Editing a minibinder against a bacterial dUTPase

A tyrosine in a loop, beside strands rich in valine and isoleucine, was the landmark of this site on bacterial deoxyuridine 5'-triphosphate nucleotidohydrolase (dUTPase). The binder was a helical miniprotein of 63 residues. However believable they look, all the structures and binding effects here were computed, and none was measured.

Target sequence: MLTLKMKKMRPGAIIPKRATAGSAGLDLCACTEGEVVLKAGKRTVIPTGIAIAIENNETAAFIYARSGLGIKHGISLSNGVGVIDSDYRGEICVGLINTSNEDYAIQPGERIAQLVLAPVIPAEPTEVETLDETERGAGGFGSTGR

Starting binder: MSKKEQFKQAYKEFYHENVGNNFSKEKDEALKRFARAEAKKLGLTEEEMEEALAEIYAQGENQ

At the start, binder loop 21–24 ran along target residues 83–85, pairing backbone to backbone, while binder F23 and D28 met that tyrosine, Y88. Helices 1 and 3 rested on the neighboring surface. Each round edited the best design so far, called the parent sequence, and was judged against it.

Round 1. The edit was Q to V at position 63, the binder's last residue, which had no lasting contact with the target. Predicted binding was improved, and V63 was kept. Its backbone hydrogen-bonded to that of target R43, while binder G60 reached target T44 and binder N62 engaged target V37 and L38. Valine favors extended backbones, which may have helped the tail lie along these strands.

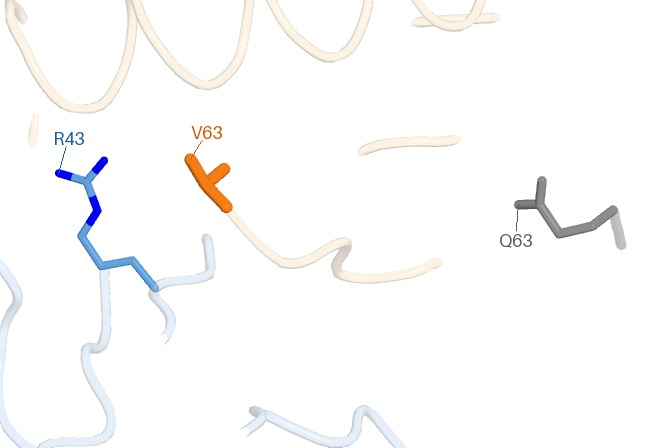
Q to V at position 63 near target R43, with the old binder laid onto the new pose, the old side chain gray, the new one orange and the target blue. These views use one predicted model apiece and draw its polar contacts as dashes; the text goes by what most predictions agree on, which may be fewer bonds.

Round 2. F to H at position 23 changed a loop residue whose ring sat among target I63, I84, Y88 and C93. Computed binding went down sharply, and the edit was dropped. The variant could not be placed reliably. In this parent sequence, at least, a smaller, polar ring was perhaps too little to anchor the loop in a largely hydrophobic pocket.

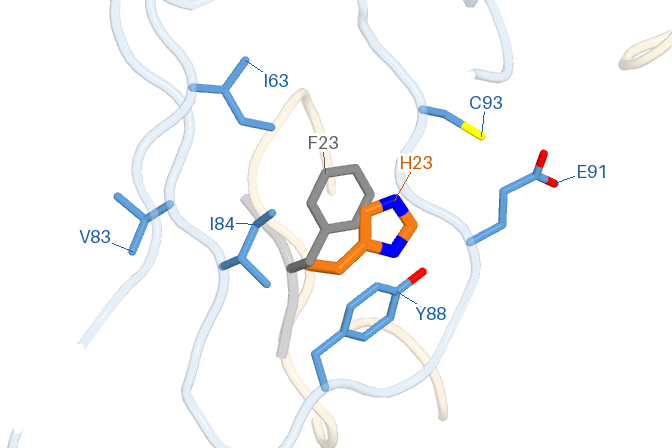
F to H at position 23, laid onto the earlier pose, among target I63, I84, Y88 and C93.

Round 3. Y to W at position 15, in helix 1, came with E to R at position 46, in helix 3. The tyrosine had leaned on target V45, and the glutamate had no steady partner. The result was a large predicted gain, and both were carried forward. W15 covered target V45 and G95, and binder G20 and K25 made backbone hydrogen bonds to target N79 and D87, respectively. A broad indole plausibly suited the open surface over a glycine, though R46, still out of contact, may also have contributed.

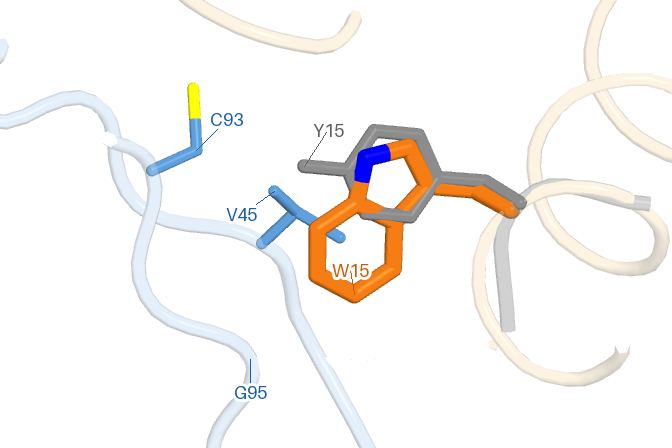
Y to W at position 15, with target V45, C93 and G95.

Round 4. L to M at position 44 altered a loop residue with no persistent hold on the target. It was computed to be unfavorable, so leucine stayed. Methionine made no steady contact either, leaving the loss unexplained by the interface.

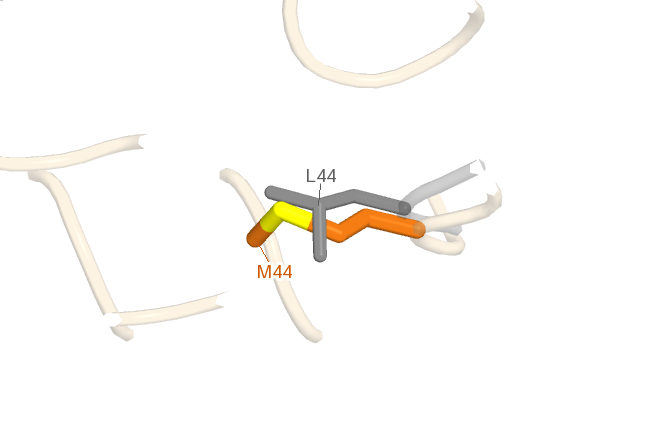
L to M at position 44, with no target residue near enough to draw.

Round 5. N to H at position 21 was paired with K to R at position 25. The loop asparagine had hydrogen-bonded to target N79 and the backbones of V83 and G95; the lysine, in helix 2, had bonded through its backbone to target D87. Predicted binding was greatly reduced, and neither was kept. H21 retained only the V83 bond, and R25 merely grazed target D87 and Y88. The lost hydrogen bonds at either position could account for this.

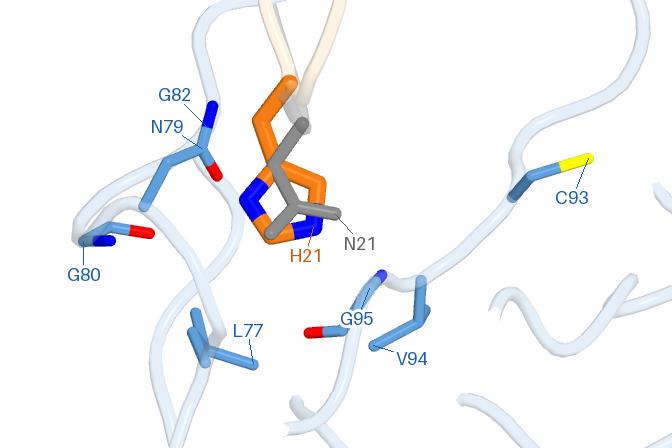
N to H at position 21, with target L77, N79 and G95.

Round 6. The edits were Q to M at position 59, in helix 3, and N to D at position 62, in the tail. Q59 had only brushed target V36, whereas N62 had bonded to the backbones of target V37 and K39. A large predicted loss ruled the pair out. No dependable pose emerged. Aspartate's side chain cannot donate a hydrogen bond, a possible cause that was not tested alone.

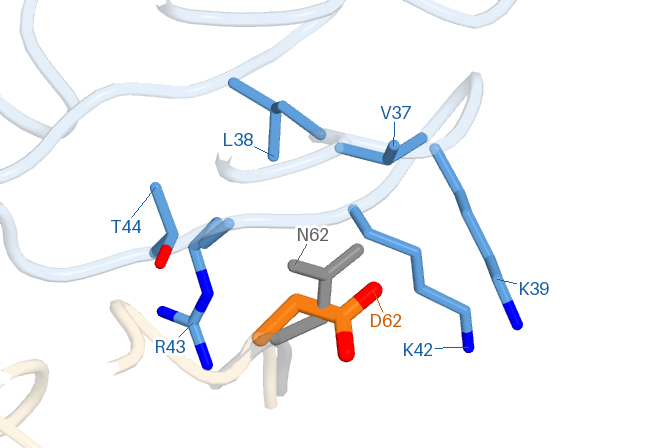
N to D at position 62, with target V37, L38, K39 and K42.

Round 7. H to F at position 16, in helix 1, accompanied N to Q at position 62. The histidine had lain against target R43, T44 and V45, and the asparagine against target L38 and K42. Predicted binding was essentially unchanged, and the parent sequence stood. F16 additionally reached target S78 and G95, without evident net benefit. Q62 preserved the bonds to target V37 and K39, suggesting that a longer amide could do the same job.

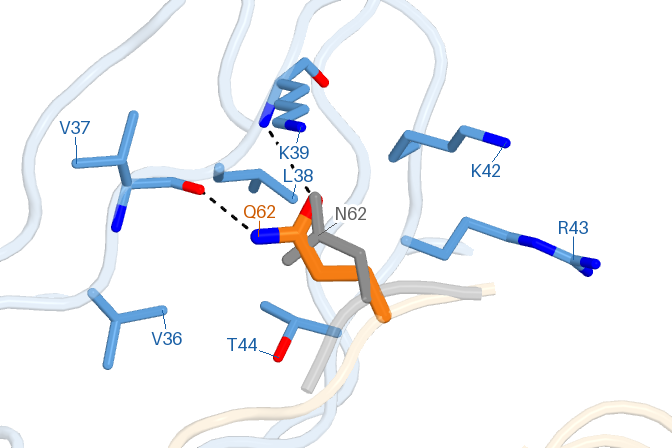
N to Q at position 62, with target V37, L38, K39 and K42.

Round 8. W to I at position 15 replaced the ring over target V45 and G95, and G to Y at position 60 replaced a tail glycine whose backbone bonded to target T44. Together they were predicted to be very harmful and were discarded. The binder's placement became uncertain. Isoleucine may have covered too little surface, or tyrosine may have crowded the tail.

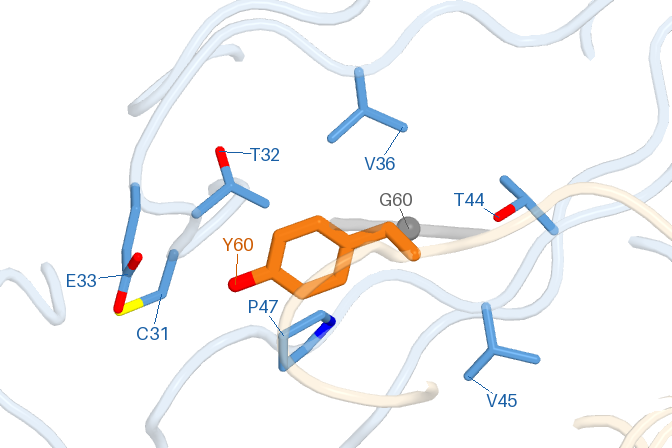
G to Y at position 60, with target E33, V36, T44 and P47.

Round 9. W to R at position 15 was combined with E to F at position 61, where the glutamate's backbone had also bonded to target T44. Computed binding fell steeply, and both were rejected. No trustworthy pose was found. A charge would probably sit poorly where the indole had met target V45, but the tail edit could equally share the blame.

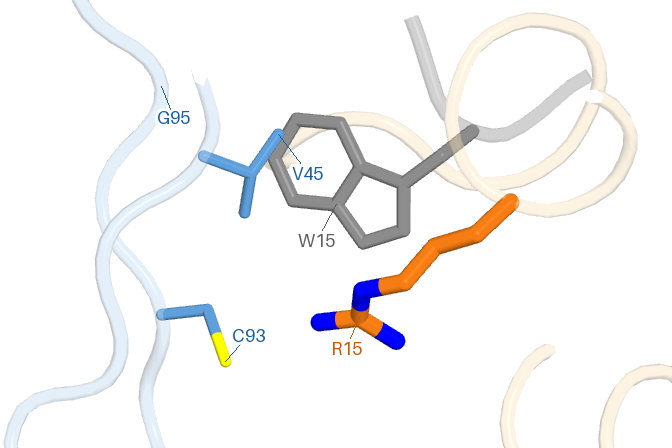
W to R at position 15, with target V45, C93 and G95.

Round 10. G to Y at position 20 added a large side chain to a loop residue whose backbone bonded to target N79. This single edit was computed to be strongly unfavorable, and glycine remained. The complex could not be modelled with confidence. The loop may have needed glycine's backbone freedom, or simply lacked room for a ring.

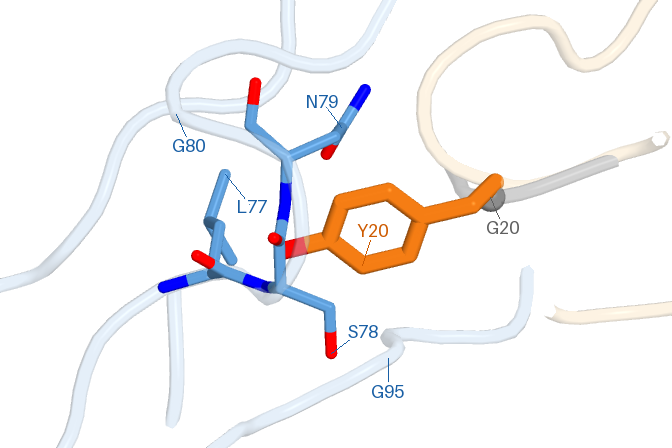
G to Y at position 20, laid onto the earlier pose, near target S78, N79 and G80.

Round 11. D to Y at position 28 changed the helix 2 residue resting against target Y88. It brought a large predicted loss and was set aside. With no reliable pose to inspect, the cause was unclear, though a bulky ring might not have fitted beside the target's tyrosine.

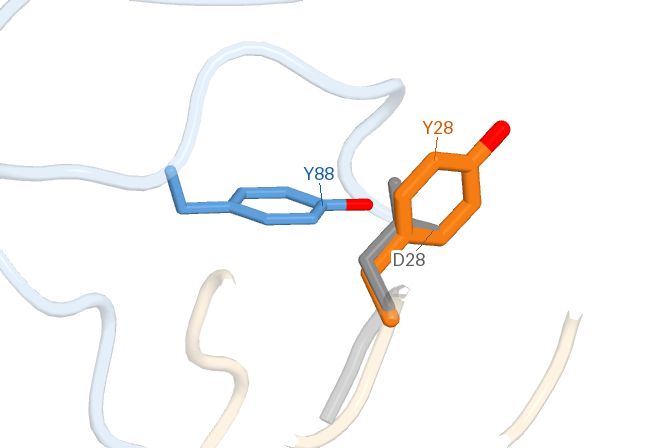
D to Y at position 28, laid onto the earlier pose, beside target Y88.

Round 12. N to S at position 21 shortened the side chain linking target N79 and G95, while D to M at position 28 lengthened the one touching target Y88. Predicted binding was much reduced, so the parent sequence was retained. S21 still bonded to target V83 and G95 but lost N79, and M28 still touched Y88. Binder G20 and K25 also lost their backbone bonds to the target, suggesting that one or both edits had loosened the whole loop.

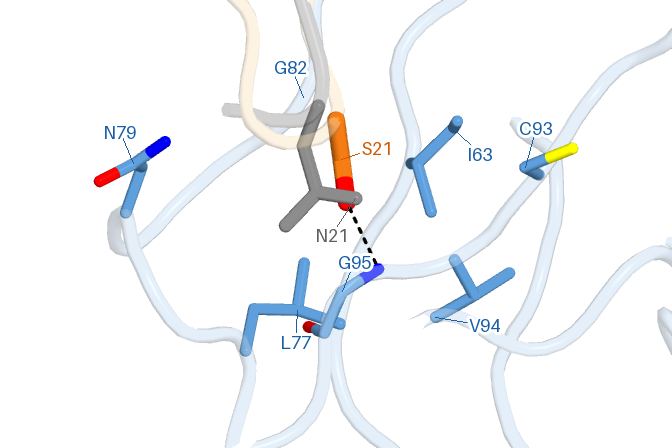
N to S at position 21, with target L77, N79 and G95.

Round 13. K to M at position 25 came with Y to F at position 57, in helix 3. The lysine had lain against target D87, and the tyrosine against target V45, P47 and C93. Computed binding went far down, and neither edit survived. The binder found no convincing placement. Losing either the positive charge near D87 or the tyrosine hydroxyl might have been responsible.

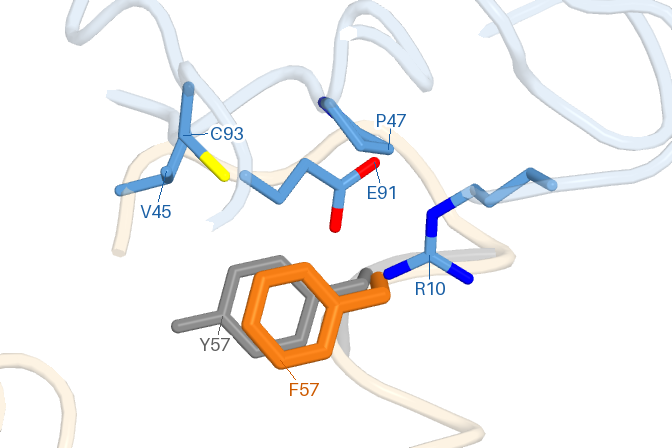
Y to F at position 57, laid onto the earlier pose, with target R10, V45, P47 and C93.

Round 14. H to F at position 16 returned, now with Q to K at position 59. The histidine had contacted target residues 43–45, and the glutamine had skimmed target V36. The pair was predicted to be helpful and entered the parent sequence. F16 again extended to target S78 and G95, binder W15 reached target C93, and binder N21 met target L77; K59 still only skimmed V36. Broader nonpolar contact was a plausible reason, but F16 had brought no net gain in round 7, so its companion edits apparently mattered.

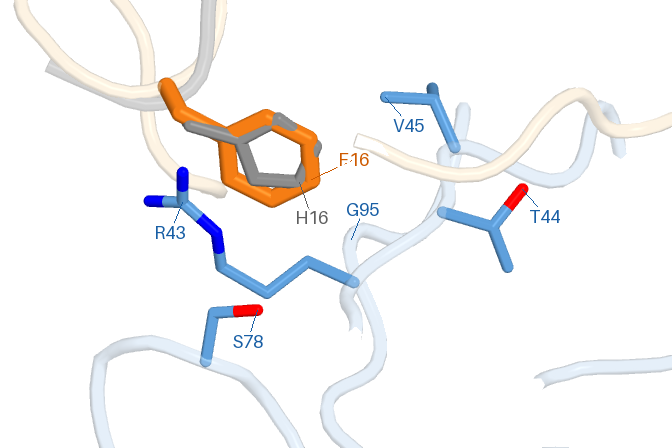
H to F at position 16, with target R43, T44, V45, S78 and G95.

Round 15. F to H at position 23 was repeated, with the phenylalanine still among target I63, I84, Y88 and C93. This time it was predicted to be roughly harmless, though it was not adopted. H23 lost target I63, touched target I92 and hydrogen-bonded to the backbone of target C93, while binder G20 and K25 lost their backbone bonds. The edits accepted since round 2 may have steadied the interface enough to accommodate a polar ring.

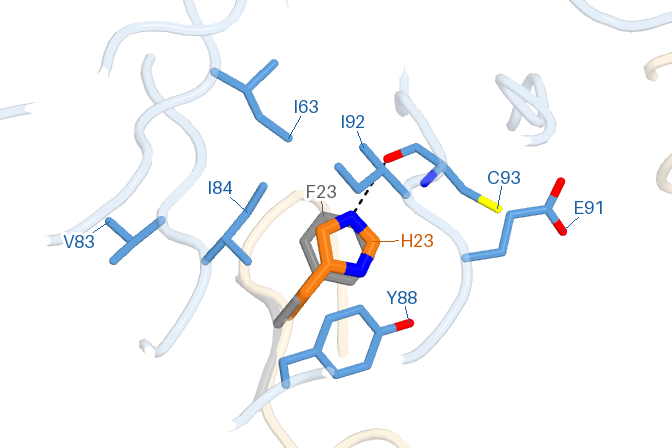
F to H at position 23, among target I63, I84, Y88, I92 and C93.

Round 16. K to E at position 25 reversed the charge beside target D87, and V to M at position 63 changed the residue paired with the backbone of target R43. Predicted binding was reduced, and both were dropped. E25 traded its bond to D87 for one to the backbone of target R89, and M63 kept its pairing while also resting against R43. Repulsion from D87, or the loss of valine's strand preference, may have outweighed the new contacts.

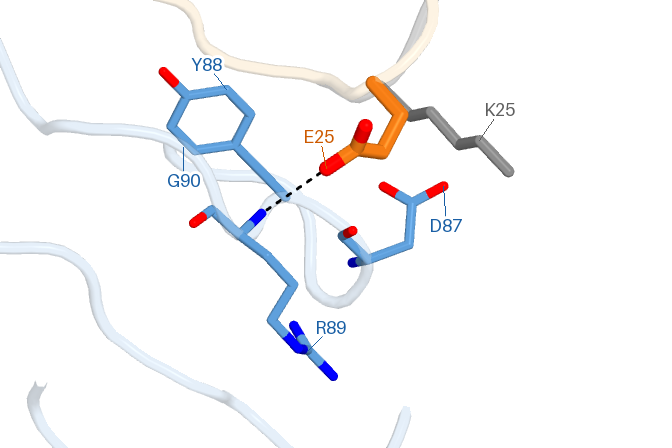
K to E at position 25, with target D87, Y88, R89 and G90.

The best design came from round 14 and carried W15, F16, R46, K59 and V63. Its predicted binding was greatly improved over the start, and its interface was modelled with confidence.

Final binder: MSKKEQFKQAYKEFWFENVGNNFSKEKDEALKRFARAEAKKLGLTREEMEEALAEIYAKGENV

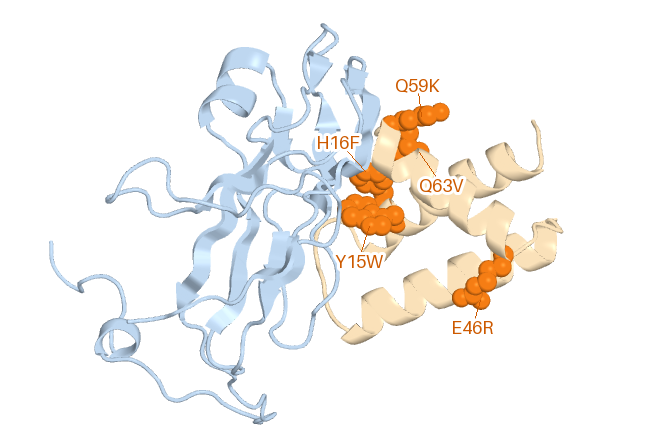
The whole final complex, with the target pale blue, the binder pale orange and the side chains that differ from the start as orange spheres.

The predictions favored a binder that paired its backbone with the target in two places: loop 21–24 along target residues 83–85, and the tail along target R43 and T44. Around the loop, they preferred glycine at 20, asparagine at 21, lysine at 25 and a small aspartate at 28, although 21 and 25 were only edited in pairs. Position 23 suited an aromatic ring, with histidine matching phenylalanine only in the later parent sequence. The tail did best with glycine at 60, an amide at 62 and valine at 63, the only gain traced to a single edit.

Over target V45, C93 and G95, the predictions favored broad aromatic side chains, namely binder W15, F16 and Y57, again on evidence from paired edits. They argued against bulky rings at 20 and 28 and methionine at 44. Less certainly, they also disfavored rings at 60 and 61, an acid at 25 or 62, and a smaller or charged replacement for the tryptophan at 15.